Target, a DUF6673 domain-containing protein from Ruthenibacterium (possibly one domain of it): MATIKVLDTELELDLLDADELEKVDAALQAVEGDAQQDPALSQADNMRKQVGAVRKAFDTIFGEGTGLRVMGEKNHLGVALTAFAQLTDAVQTQRAEFERSISSIKAKYSPNRAQRRAAAKK

Starting design, a 68-residue minibinder: SEELRRMVEILERYVEKDLIRPELSFFAAVAQFLIINLEKKGDKLTEEEREQLKKLRVAYERFQRKLQ

The site was mostly helical. Target residues L77, L81, F84 and A85 formed a hydrophobic surface, flanked by polar residues such as E32, Q43, Q50, D89 and Q92. The binder met it mainly through its first two helices. All structures and binding outcomes were computed rather than measured.

## Variant 1: E23K and I36V

With E23K and I36V, predicted binding weakened sharply. Binder E23, in helix 2, had rested against target L28 and formed a salt bridge with R95, while binder I36 only grazed target Q37. The variant could not be placed reliably. Lysine may have been repelled by R95, but neither change was tested alone.

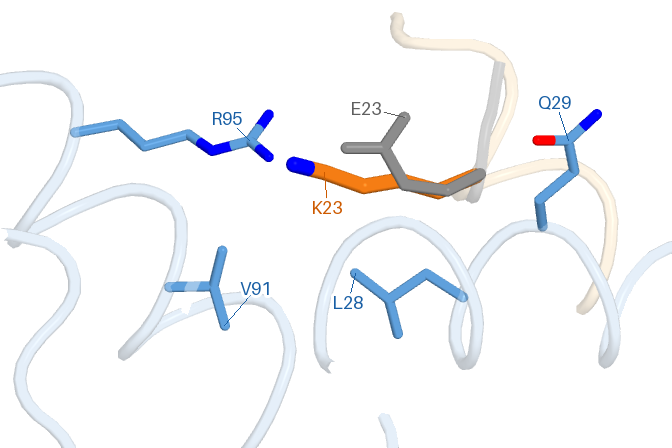
E23K with target L28, Q29, V91 and R95; in close-ups, the old side chain is gray, the new one orange and target residues blue. Each close-up shows one of several predicted models, with close polar atoms joined by dashes; the discussion ignores those that don't recur across predictions.

## Variant 2: I10T

The binder with I10T was a weaker predicted hit than the running best. In helix 1, isoleucine had leaned on target L81, whereas threonine kept no consistent contact. Binder A29 gained contacts, but binder L19 lost its backbone hydrogen bond to target Q92. The smaller side chain probably covered L81 less well.

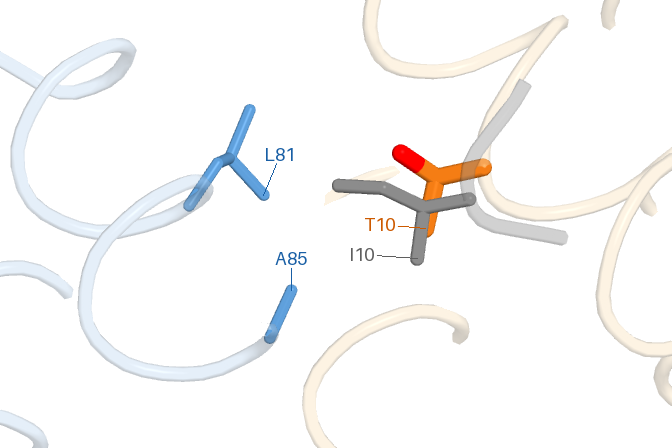
I10T with target L81 and A85.

## Variant 3: V30A

Engineered into the running best, V30A loosened predicted binding. The helix 2 valine had nestled against target L77 and L81, but alanine only brushed Q50 and L81. Removing two methyl groups likely left a gap, which new contacts from binder A29 and L34 did not offset.

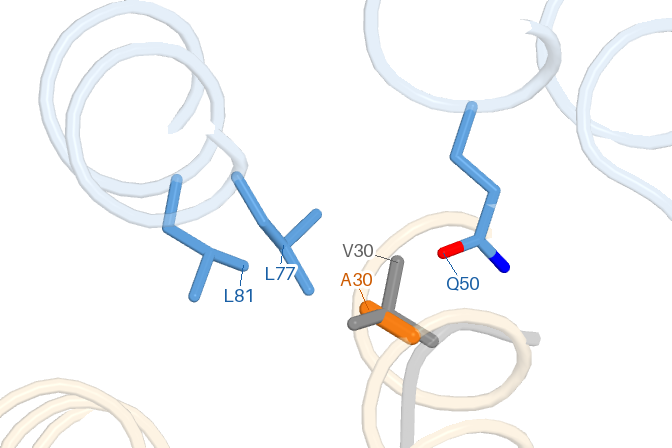
V30A with target Q50, L77 and L81.

## Variant 4: V30L

With V30L, predicted binding weakened greatly. Valine's fit against target L77 and L81 gave way to a complex with no dependable arrangement. Since both alanine and leucine fared worse, the space seemed to require a particular size and shape.

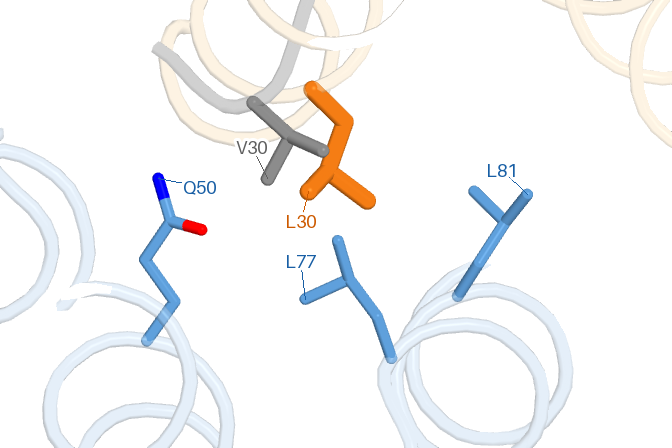
V30L with target Q50, L77 and L81.

## Variant 5: I20V

The binder with I20V was a stronger predicted hit and became the running best. Neither side chain at this loop position touched the target consistently. However, binder R21 no longer lay close to target R95, so relief of repulsion between the two positive charges may have contributed.

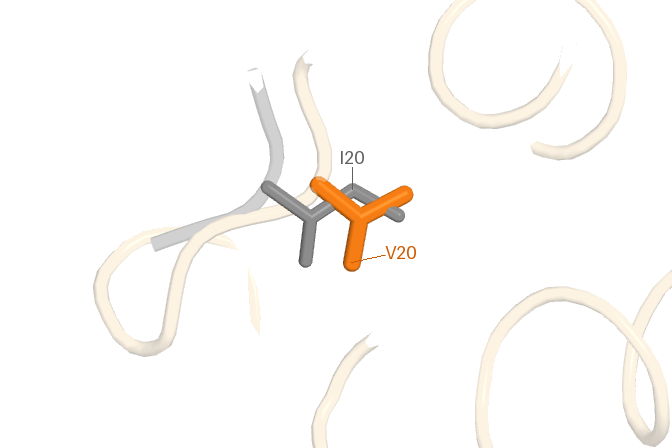
I20V, with no target residue near enough to draw.

## Variant 6: I10V

Introduced into the running best, I10V greatly loosened predicted binding. Valine lost isoleucine's contact with target L81 and only skimmed A85. Binder L19 lost its hydrogen bond to target Q92, and binder F33 left target N46 and Q50. Because valine is nonpolar, the likely deficit it shared with threonine was reach.

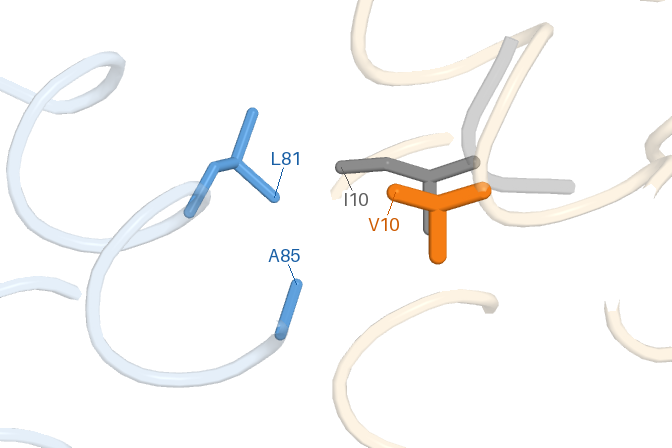
I10V with target L81 and A85.

## Variant 7: A29L and N37S

With A29L and N37S, predicted binding improved, and both were carried forward. In helix 2, alanine had scarcely reached the target, whereas leucine lay against target E32, A35 and Q36 and hydrogen-bonded to Q50 through its backbone. Binder S37 hydrogen-bonded to target Q43, which asparagine had simply rested against. Either change could have helped.

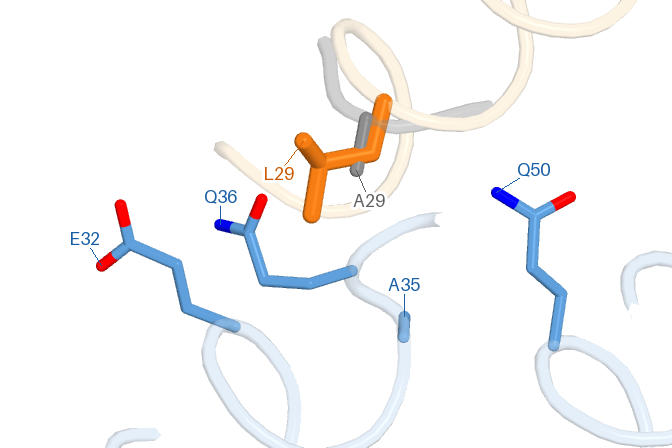
A29L with target E32, A35, Q36 and Q50.

## Variant 8: R5K and L29S

The binder with R5K and L29S was a weaker predicted hit than the running best. Binder position 5, in helix 1, had no lasting target contact before or after. Serine kept the backbone hydrogen bond to target Q50 but gave up leucine's contacts with E32, A35 and Q36. This suggested that bulk was useful at position 29, although R5K could not be excluded as a cause.

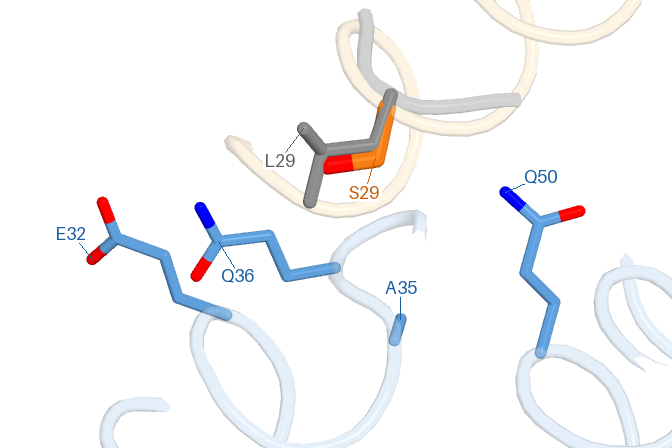
L29S with target E32, A35, Q36 and Q50.

## Variant 9: L34Y

Engineered into the running best, L34Y markedly loosened predicted binding. Both residues touched target L77 from helix 2, but binder R6 lost a hydrogen bond to the backbone of target G78, and binder F33 lost contact with target Q50. The larger ring may have displaced neighboring parts of the interface.

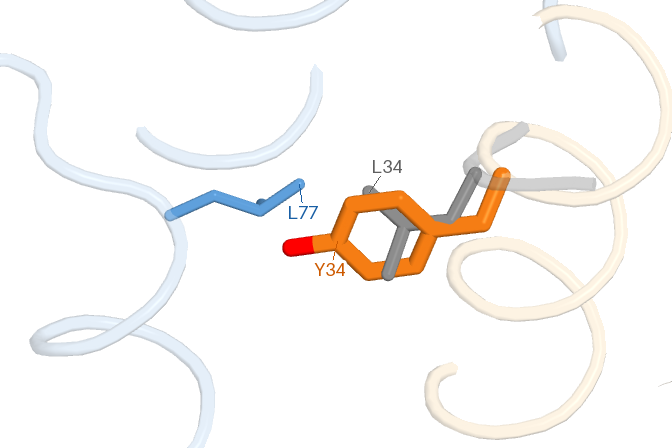
L34Y with target L77.

## Variant 10: F33Y and L34I

With F33Y and L34I, predicted binding fell steeply. Binder F33 had spanned target Q37, Q43, N46, M47, Q50 and L77. Tyrosine hydrogen-bonded to the Q43 backbone but lost N46, Q50 and L77. Binder I34 also lost L77, and binder L29 lost its bond to target Q50. The pair apparently disturbed a close fit, with each change's share unknown.

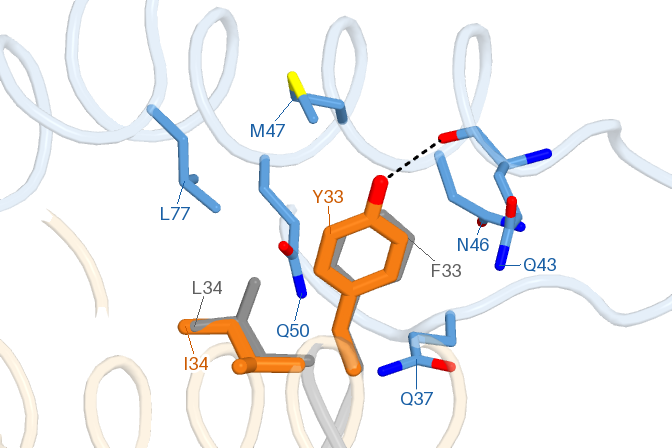
F33Y and L34I with target Q37, Q43, N46, M47, Q50 and L77.

## Variant 11: S25K

The binder with S25K was a predicted hit comparable to the running best, which was retained. Like serine, the helix 2 lysine lay against target E32, and it added a salt bridge. Water competes for charged groups, which may explain why the pairing brought no clear gain.

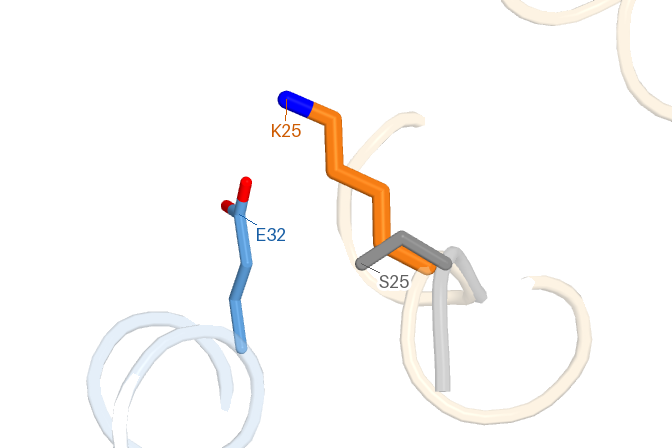
S25K with target E32.

## Variant 12: F27Q and L34F

Built into the running best, F27Q and L34F severely loosened predicted binding. In helix 2, binder F27 had covered target L81, F84 and A85, and binder L34 had touched target L77. No trustworthy pose emerged. A polar amide on the hydrophobic surface and a ring at position 34 were both plausible causes.

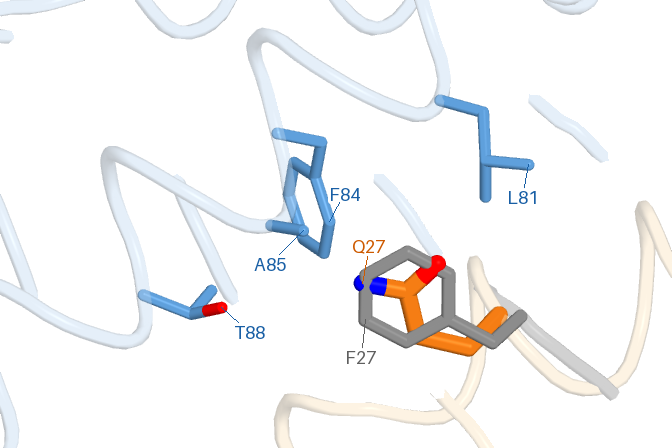
F27Q with target L81, F84, A85 and T88.

## Variant 13: V30T

With V30T, predicted binding weakened. Threonine, close to valine in shape, still met target L77 and L81. Binder I10 gained contact with target A85, while binder L29 lost its bond to target Q50. A hydroxyl between two leucines was probably unfavorable, suggesting that nonpolar character mattered alongside shape.

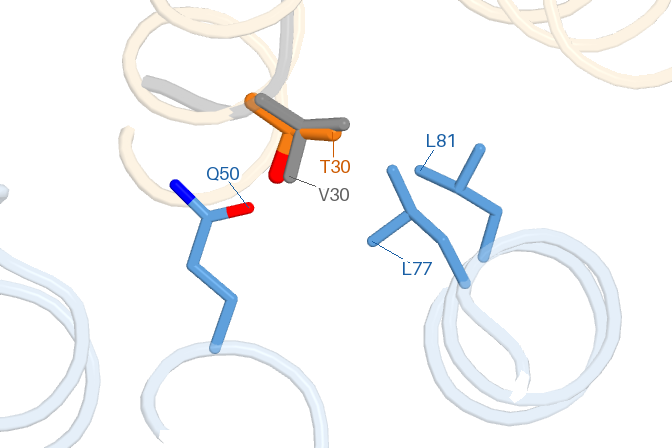
V30T with target Q50, L77 and L81.

## Variant 14: R13Y and V30F

The binder with R13Y and V30F was a much weaker predicted hit. In helix 1, tyrosine replaced arginine's salt bridge to target D89 with a hydrogen bond, and binder Y14 lost its own bond to D89. Binder F30 still contacted target L77 and L81. Crowding would be consistent with V30L, but the two changes were not separated.

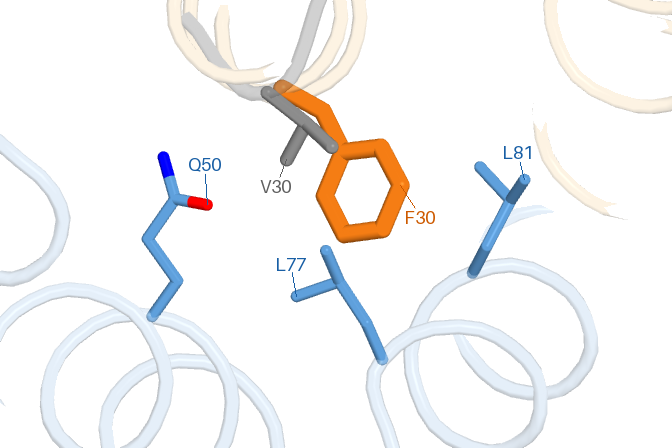
V30F with target Q50, L77 and L81.

## Variant 15: F27Y

Engineered into the running best, F27Y greatly loosened predicted binding. The ring stayed against target L81, F84 and A85, and tyrosine added hydrogen bonds to T88 and the backbone of F84 and A85. These may not have repaid the cost of burying a polar group against a helix whose backbone was already hydrogen-bonded.

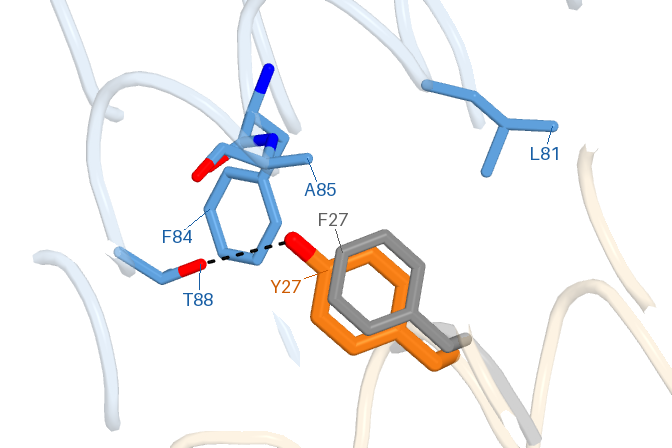
F27Y with target L81, F84, A85 and T88.

## Variant 16: L19A

With L19A, predicted binding held steady, and the running best was retained. This loop residue hydrogen-bonded to target Q92 through its backbone both before and after, which probably explained why shortening the side chain mattered little.

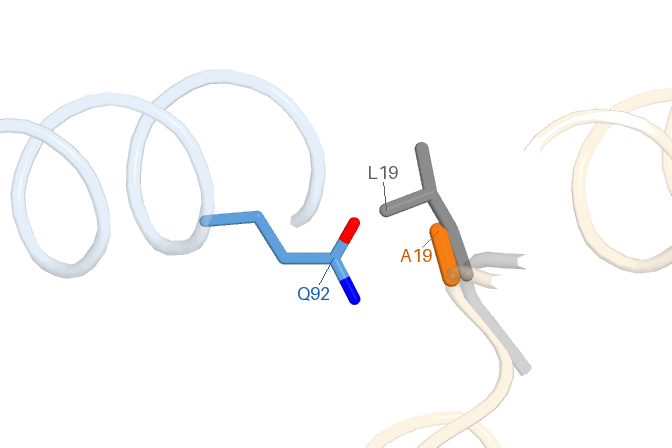
L19A with target Q92.

## Variant 17: A59L

The binder with A59L was a stronger predicted hit and became the running best. Neither residue at this helix 3 position made regular target contact. Elsewhere, binder M7 gained contacts with target L77 and G78, and binder I10 with target T82. Polar links from binder R6, R13 and Y14 to target G78, D89 and T88, respectively, were lost. Leucine may have repositioned helix 1 from within the binder, though the contacts did not establish a mechanism.

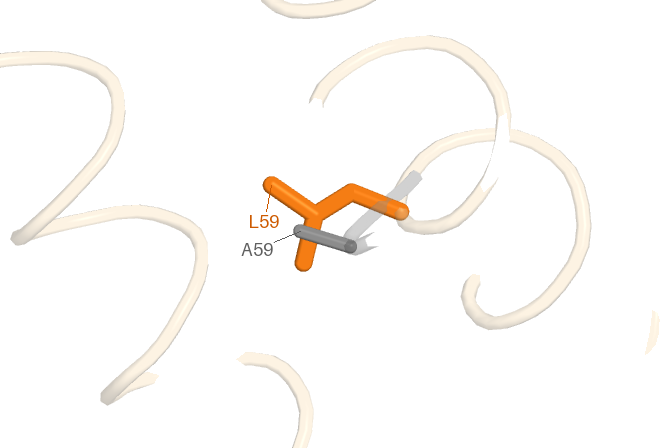
A59L, with no target residue near enough to draw.

## Variant 18: L29F

Introduced into the running best, L29F preserved predicted binding and was not carried forward. Phenylalanine kept leucine's contacts with target A35, Q36 and Q50 and also reached E32, while small gains and losses occurred elsewhere. The position appeared to accommodate either large hydrophobic residue.

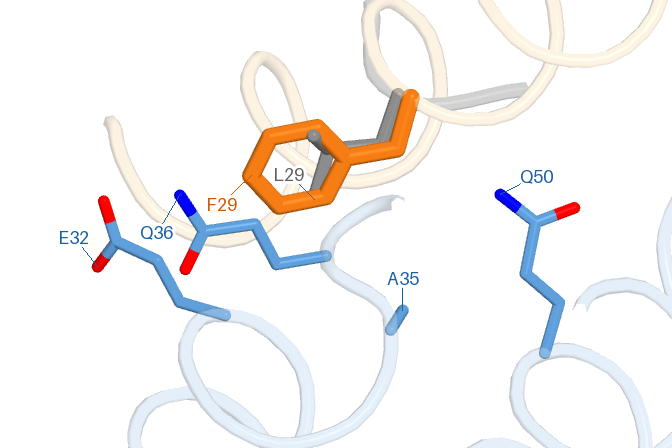
L29F with target E32, A35, Q36 and Q50.

## Overall design and target preferences

The best design was variant 17, carrying I20V, A29L, N37S and A59L. Its interface was modelled with confidence, and its predicted binding far exceeded that of the start.

Final sequence: SEELRRMVEILERYVEKDLVRPELSFFALVAQFLIISLEKKGDKLTEEEREQLKKLRVLYERFQRKLQ

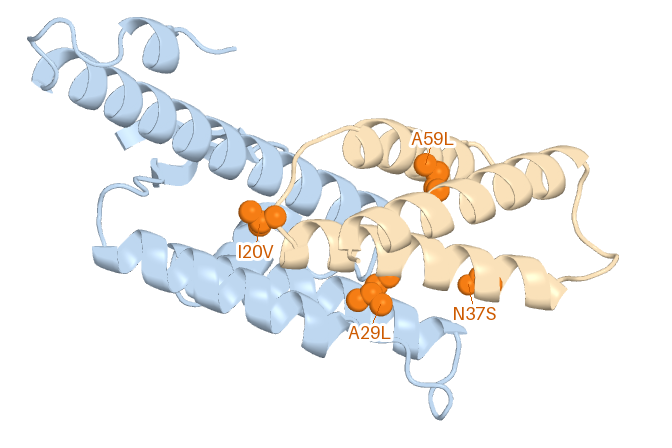
The final complex, with the target pale blue, the binder pale orange and side chains differing from the start as orange spheres.

The predictions favored a closely fitted nonpolar core around target L81: isoleucine at binder position 10, phenylalanine at 27 and valine at 30. Binder M7, L11 and F26 added hydrophobic contacts, and Y14 and K17 engaged target D89, but none of these was varied. Along helix 2, the predictions favored leucine at 34 and supported leucine or phenylalanine at 29. Keeping binder E23 and F33 and adopting S37 rested only on paired changes. Away from direct contact, V20 and L59 were favored, while positions 19 and 25 tolerated the substitutions tried.

The predictions disfavored shortening binder I10, making V30 smaller, larger or polar, and placing tyrosine at 27 or 34. Extra hydrogen bonds or salt bridges did not by themselves improve predicted binding, and the preferred designs kept the hydrophobic core snug and free of added polar groups.